Scientist: The target is a glutaredoxin from Alteromonadales: MKLIRFLLGKLILLANAVFKPKKISRSLDAQQQIDKATAALTLFQYPACPFCVKVRRQMYRQQLNIRLENAKQANVAATLTEQGGKLQVPCLRIEQGGQEQWLYESGDIIKYLQQHYA

The starting antibody Fv, with each chain numbered sequentially, is: VH: EVQLVQSGAELKKPGESLKISCKASGYNFSFGSIVWVRQMPGEGLEWMGSILVLIDTIRYSLSFEGRVTFSVDKSTTTAYLQWSSLKVSDSAIYYCARRSLRPGMRSKLDPWGQGTLVTVSS VL: DIVMTQSPSSLSASVGDRVTITCRASQSIGNYLNWYQQKPGKAPKVLIYAASNLQSGIPSRFSGSGSGSHFTLTISSLQPEDFATYYCQESDSSYPVTFGQGTKVEIK

Modelled complex:
């Protein structure tokens, strides 16, 4: 059981490394503005989770340098559960104006990134 | 204070169009979903669909898909429920409610609007 | 989609009675269940969230229990203002909202 999951995780990571999506490019100034705008974002994820990989691939396409937190770590899992409301990945934390919101579901996260940071 | 204030009662004839509103205040309108609920006379609560305002994503219940249209205006923090052609069977009370973007323990419907009575009679 | 089934559909009870209403989900939903009270002519209001957490301002005679697919709302000593219709609602997913059919609590 554990060996099968480990091997599937390795396959996912290998496929992701081999089949990288196309990425956009920006001027240095435009990239600095995007990096400032996304500094308030954090993606809670597992490295080999297929839905998390899907989100990270979208971040690569859009060249978004969003902070990643590994929810396999106990303190990160506790933060996600207590503040986000559910231990589920991927989850994007969005901080704005002294408030925060927690966006679950990879499809919703990808749509948010596409709409706000194209 | 978080509030949802709905537009007033409507008396309409079959075939007419209608757009009712739900004005939100007291919170960041993008932080949460707006949920529409129908209650037919003497009946229970029936989910019509939801708008995830942050990303303009709409999910309709199968019973209502193609029969109503949801929309939002972020500049006025208002959600809308719209019919292109009303039927007598659309006579009901329609509620809007806020749902948090956090699934799980805190994903309750709070607050609710006061309801909009829609009466469709020939 | 998840189907929520309440039992009973209605009940008659006297002031002071202990009232129990059950809600059953067609699949496991963890503790992602809310309870609402609705009085005639009024919008619903939340009583209990996440199966067992009492909403602020709700009297302690209301309690919720259960997890998985079987949930219970209990009113320990029924008061005159508690004659209403009660709904359970699953809250496990980001979009669908599924209500039970309701339980009407009437004066005996």
């Amino acid at each position: 059981m554990k060996l099968i999951r480990f091997l599937l995780g390795k396959l996912i990571l290998l496929a992701n490394a081999v089949f990288k999506p196309k990425k956009i490019s920006r001027s240095l100034d435009a990239q600095q503005q995007i990096d400032k705008a996304t500094a308030a974002l954090t993606l809670f994820q597992y490295p080999a989770c297929p839905f998390c990989v899907k989100v990270r691939r979208q971040m690569y396409r859009q060249q978004l340098n969003i902070r990643l937190e590994n929810a396999k770590q106990a303190n990160v899992a506790a933060t996600l559960t207590e503040q986000g409301g559910k231990l589920q990945v991927p989850c994007l934390r969005i901080e704005q104006g002294g408030q925060e919101q927690w966006l679950y579901e990879s499809g919703d996260i990808i749509k948010y990134l596409q709409q706000h940071y194209a | 204070e978080v509030q949802l204030v709905q537009s007033g009662a409507e008396l309409k004839k079959p075939g007419e169009s209608l757009k009712i509103s739900c004005k939100a205040s007291g919170y960041n309108f993008s932080f949460g979903s707006i949920v529409w609920v129908r209650q037919m006379p003497g009946e229970g609560l029936e989910w019509m669909g939801s708008i995830l305002v942050l990303i303009d994503t709409i999910r309709y219940s199968l019973s209502f898909e193609g029969r109503v249209t949801f929309s939002v205006d972020k500049s006025t923090t208002t959600a809308y429920l719209q019919w292109s052609s009303l039927k007598v069977s659309d006579s009901a009370i329609y509620y809007c409610a806020r749902r948090s973007l956090r699934p799980g323990m805190r994903s309750k419907l709070d607050p609710w609007g006061q309801g909009t009575l829609v009466t469709v009679s020939s | 989609d998840i189907v929520m089934t309440q039992s009973p559909s209605s009940l008659s009870a006297s002031v002071g009675d202990r009232v129990t209403i059950t809600c059953r989900a067609s699949q496991s939903i963890g503790n992602y269940l809310n309870w609402y009270q609705q009085k005639p002519g009024k919008a619903p209001k939340v009583l209990i969230y996440a199966a067992s957490n009492l909403q602020s301002g709700i009297p302690s005679r209301f309690s919720g229990s259960g997890s998985g697919s079987h949930f219970t709302l209990t009113i320990s000593s029924l008061q005159p203002e508690d004659f209403a219709t009660y709904y359970c609602q699953e809250s496990d997913s980001s979009y669908p909202v599924t209500f039970g059919q309701g339980t009407k609590v009437e004066i005996k």

Where does it sit?

Colleague: On target strand residues I94 to L103, the helix face from D108 to H116, and the stretch around K86. The structures and binding effects are all computed and could be mistaken.

Scientist: Heavy R106, in CDR-H3, grazes target E82 and Q83. How does R106K affect binding?

Colleague: Negligibly, most likely. Lysine finds no steady contact, but there seems little to lose. Arginine stays.

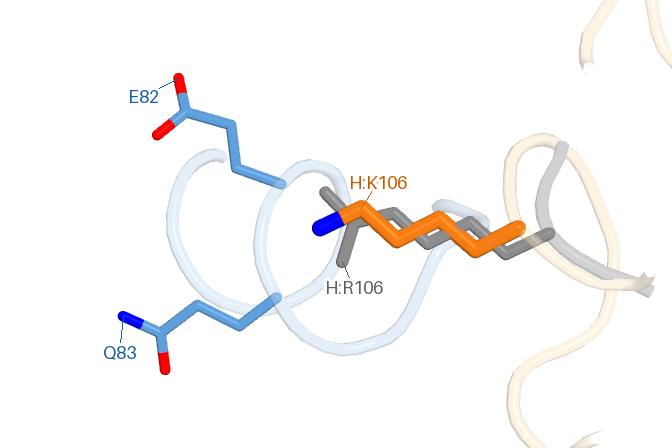
Heavy R106K near target E82 and Q83, with the old side chain gray, the new orange and target residues blue. Here and below, any dashes link polar atoms that lie close in one sampled model; the text counts only contacts that most of the models share.

Scientist: Heavy L52, in CDR-H2, brushes target L103 and D108. Is L52V a stronger binder?

Colleague: No, it is predicted to be weaker. Valine loses those contacts, probably because it is too short.

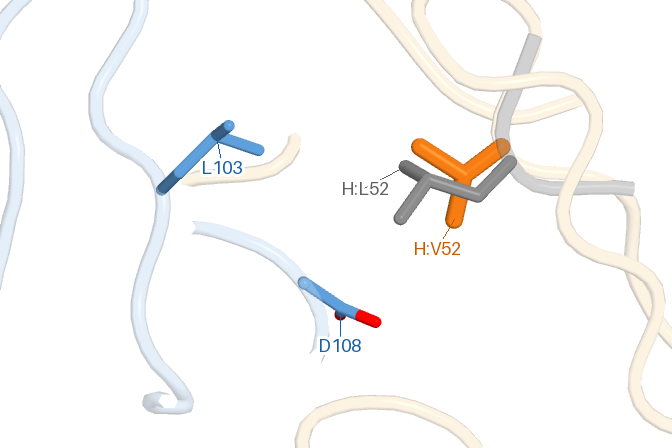
Heavy L52V near target L103 and D108.

Scientist: Heavy R102, in CDR-H3, has no steady partner. Does R102E hold on differently?

Colleague: Yes, its predicted hold is far worse, with no reliable placement on the target. Nearby target E100 may repel the new negative charge.

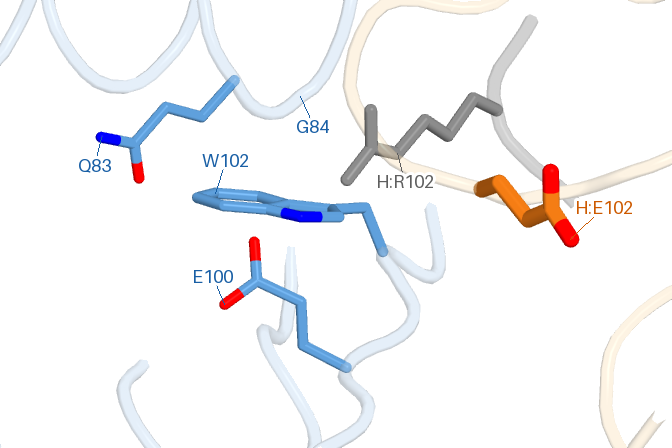
Heavy R102E laid onto the earlier pose, near target Q83, E100 and W102.

Scientist: Heavy T57, in CDR-H2, hydrogen-bonds to target K111. Does T57Y strengthen or weaken the complex?

Colleague: It weakens the modelled complex greatly, leaving the pose uncertain. The ring may not fit where a small hydroxyl side chain does.

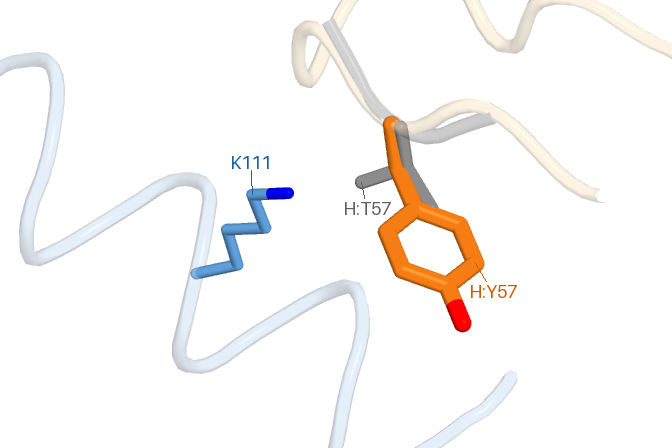
Heavy T57Y laid onto the earlier pose, near target K111.

Scientist: Heavy L101, in CDR-H3, only skims target Q101 and W102. Is L101A a gain, loss or wash?

Colleague: A predicted gain, so we keep it. Alanine rests against target Q101, and its backbone hydrogen-bonds to that residue and to the backbone of target W102. Less bulk probably lets the loop approach the strand.

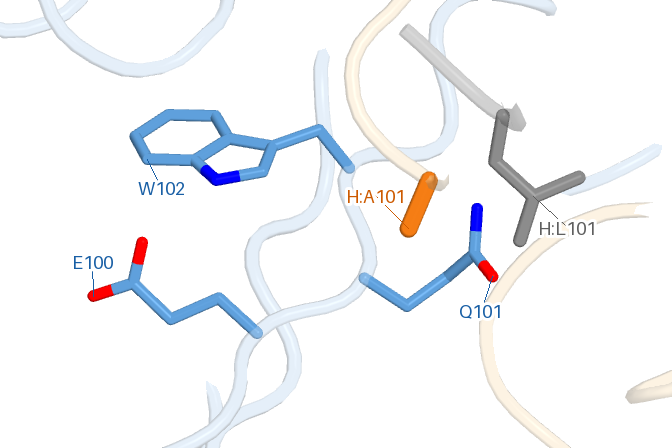
Heavy L101A near target E100, Q101 and W102.

Scientist: Heavy R106 now just brushes target E82. Do we lose affinity with R106Q?

Colleague: No, predicted affinity is kept. Glutamine makes no lasting contact, so the charge seems dispensable. The best design so far stands.

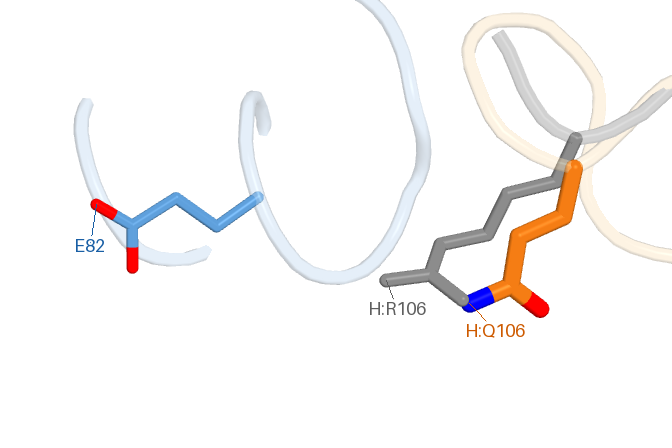
Heavy R106Q near target E82.

Scientist: Heavy I55, in CDR-H2, lies against target D108, K111, Y112 and Q115, with backbone hydrogen bonds to K111 and Q115. What is the impact of I55Y?

Colleague: Strongly negative, most likely. No trustworthy pose emerges, perhaps because tyrosine is too large for this seat on the helix.

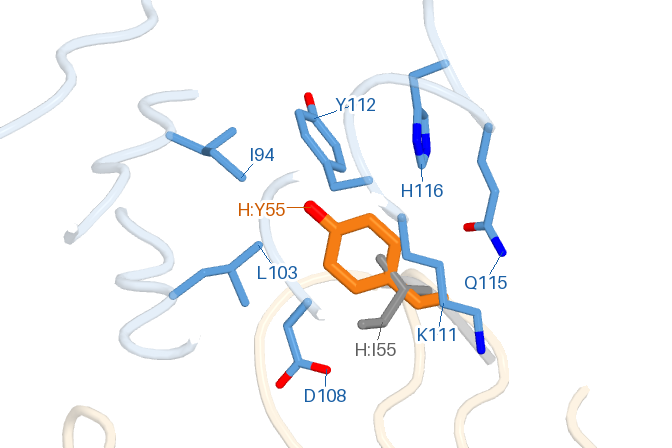
Heavy I55Y laid onto the earlier pose, near target D108, K111, Y112 and Q115.

Scientist: Its neighbor, heavy L54, touches target Q101 and Y112. Is the L54F mutant stronger than the best design so far?

Colleague: No, weaker in the prediction. The ring adds target I94, and heavy R59 gains a salt bridge to target D108, but heavy I55 stops packing against target K111. The extra bulk may shift the loop.

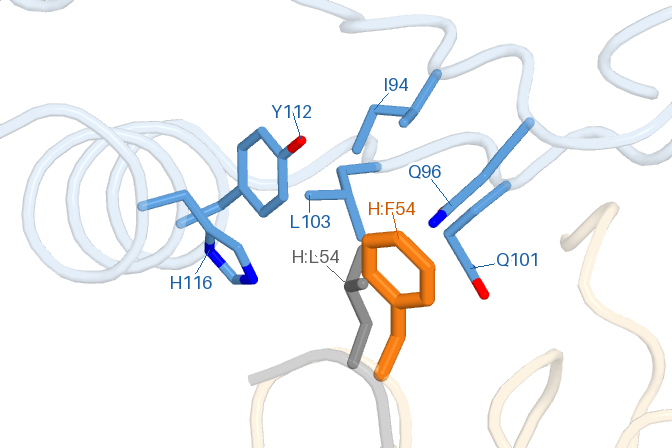
Heavy L54F near target I94, Q101 and Y112.

Scientist: Back at heavy I55, on the target helix, does I55E change the hold?

Colleague: Yes, the modelled hold drops sharply and the placement is unreliable. A carboxylate probably suits neither target D108's charge nor target Y112's ring.

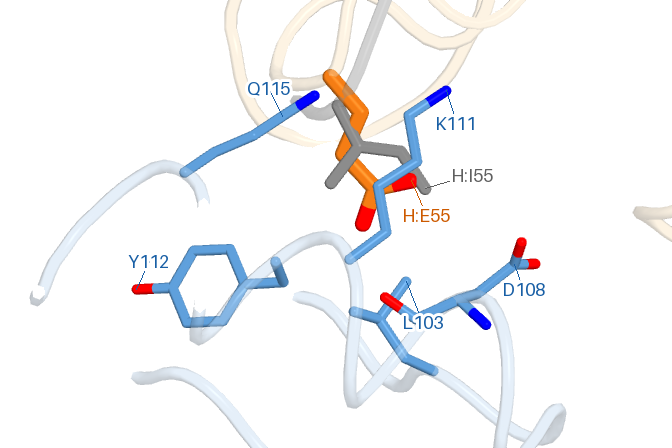
Heavy I55E laid onto the earlier pose, near target D108, K111 and Y112.

Scientist: Take heavy I55L at that same helix contact, with light D92G in CDR-L3, where aspartate currently grazes target K86. Do they strengthen or weaken the complex?

Colleague: Neither, by prediction, so neither swap is kept. Leucine retains target D108, K111 and Y112 but loses Q115, and glycine still grazes target K86. A similar aliphatic side chain seems acceptable, though the swaps could offset each other.

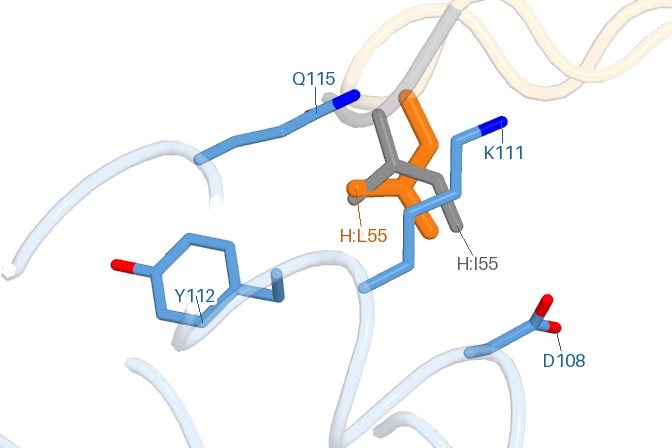
Heavy I55L near target D108, K111, Y112 and Q115.

Scientist: In CDR-H1, heavy N28 skims target Q96 and Q99, while heavy F31 covers both, plus target E100 and Q101. N28S with F31D: gain, loss or wash?

Colleague: A large predicted loss. Serine has no steady contact, aspartate keeps only target Q101, and heavy G32 loses its backbone hydrogen bond there. Removing the broad ring is the likelier cause, but the swaps come together.

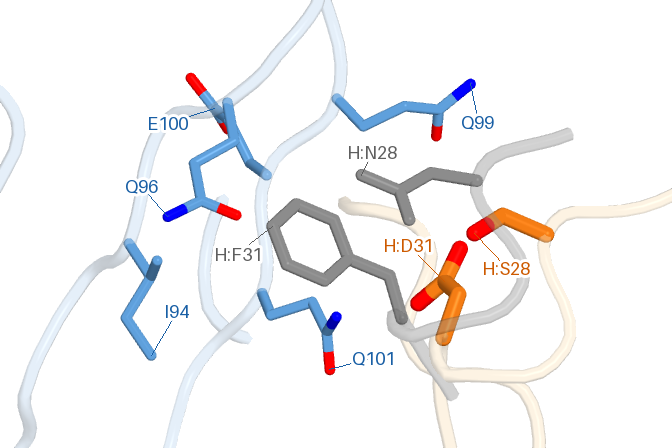
Heavy F31D and N28S near target Q96, Q99, E100 and Q101.

Scientist: Heavy S33, in CDR-H1, has no steady contact, and heavy L54 meets target Q101 and Y112. Do S33Y and L54I together cost affinity?

Colleague: No, predicted affinity rises, and both carry forward. Tyrosine has no steady contact either, and isoleucine keeps leucine's partners. Heavy L52 now packs against target L103, and heavy R106 hydrogen-bonds to target E82's backbone. The loops may settle better, but neither swap can be credited alone.

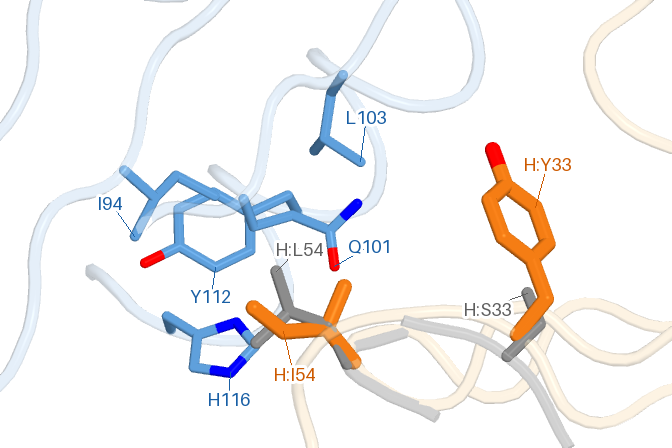
Heavy L54I and S33Y near target Q101, L103 and Y112.

Scientist: Heavy D56 grazes target K111. Heavy R102 now touches target Q83 and W102, hydrogen-bonds to Q83's backbone and forms a salt bridge with target E100. What impact do D56E and R102K have?

Colleague: Negligible, most likely, so we keep neither. Glutamate has no lasting contact. Lysine drops the hydrogen bond but keeps the packing and salt bridge, suggesting that positive charge is what counts.

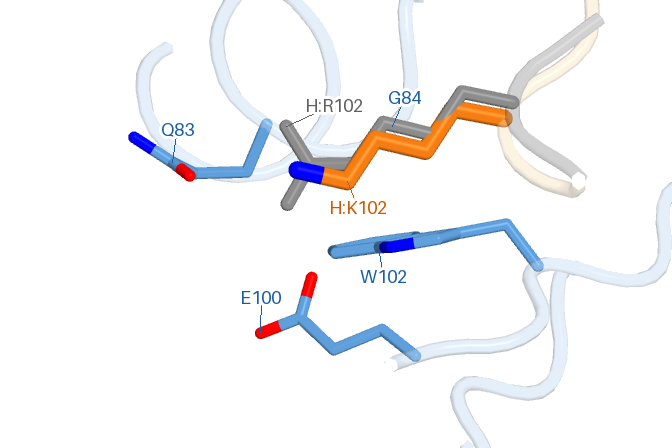
Heavy R102K near target Q83, E100 and W102.

Scientist: Heavy P103, in CDR-H3, leans on target Y104. Is P103G stronger?

Colleague: Yes, it is predicted to be stronger and becomes the best design so far. Glycine trades that contact for a backbone-to-backbone hydrogen bond with target G84, and heavy M105 settles against target T81 and G85. Glycine offers flexibility and an amide hydrogen that proline lacks, which may explain it.

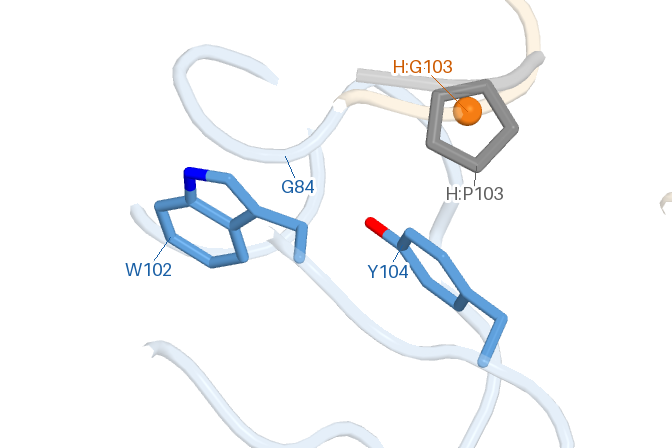
Heavy P103G near target G84, W102 and Y104.

Scientist: Heavy R102 engages target Q83, E100 and W102, and light D92 now has a salt bridge and a backbone hydrogen bond to target K86. Do heavy R102P and light D92E alter the hold?

Colleague: Yes, it is predicted to loosen badly. Proline touches target W102 and Y104, but both salt bridges vanish, as does heavy A101's backbone bond to target W102. Glutamate keeps only the backbone bond to target K86. Proline may distort the loop, though either swap could contribute.

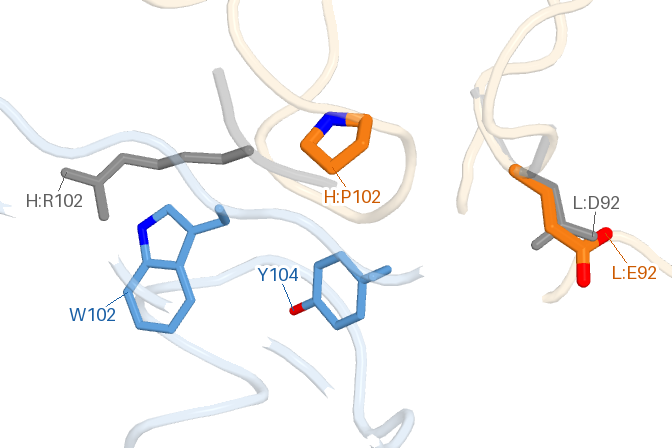
Heavy R102P and light D92E, with the old binder laid onto the new pose, near target W102 and Y104.

Scientist: Light Y32, in CDR-L1, rests against target K86. Does Y32Q strengthen or weaken the complex?

Colleague: It weakens it, in the prediction. Glutamine loses that contact, and heavy M105 loses its packing with target T81 and backbone bond to target G85. The ring probably supports the lysine's hydrocarbon stem, steadying that target loop.

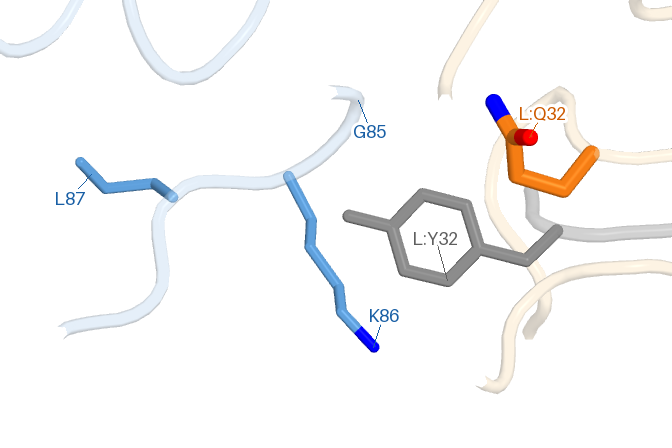
Light Y32Q near target G85, K86 and L87.

Scientist: Which design is best overall?

Colleague: The one with heavy S33Y, L54I, L101A and P103G, predicted to bind far better than the start, with a confidently modelled interface: VH: EVQLVQSGAELKKPGESLKISCKASGYNFSFGYIVWVRQMPGEGLEWMGSILVIIDTIRYSLSFEGRVTFSVDKSTTTAYLQWSSLKVSDSAIYYCARRSARGGMRSKLDPWGQGTLVTVSS VL: DIVMTQSPSSLSASVGDRVTITCRASQSIGNYLNWYQQKPGKAPKVLIYAASNLQSGIPSRFSGSGSGSHFTLTISSLQPEDFATYYCQESDSSYPVTFGQGTKVEIK

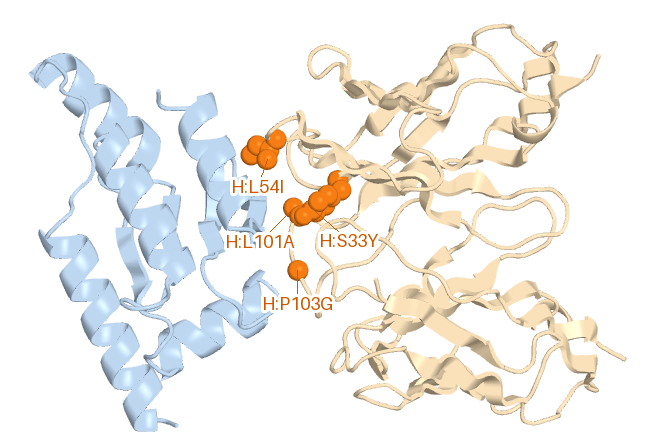
The final complex, with the target pale blue, the binder pale orange and changed side chains as orange spheres.

Scientist: So what does this target want?

Colleague: The predictions favor a broad ring at heavy 31 over the target strand, medium aliphatic side chains at heavy 52, 54 and 55, and threonine at heavy 57 for target K111. In CDR-H3, they favor small residues at heavy 101 and 103, which allow backbone hydrogen bonds, flanking a positive charge that faces target E100. Light Y32 supports target K86, helped perhaps by light D92, while heavy 106 is tolerant. They disfavor rings at heavy 54, 55 and 57, shortening heavy 52, and acids at heavy 55 and 102. Aspartate at heavy 31 and proline at heavy 102 also look harmful, though each appears only in a double mutant.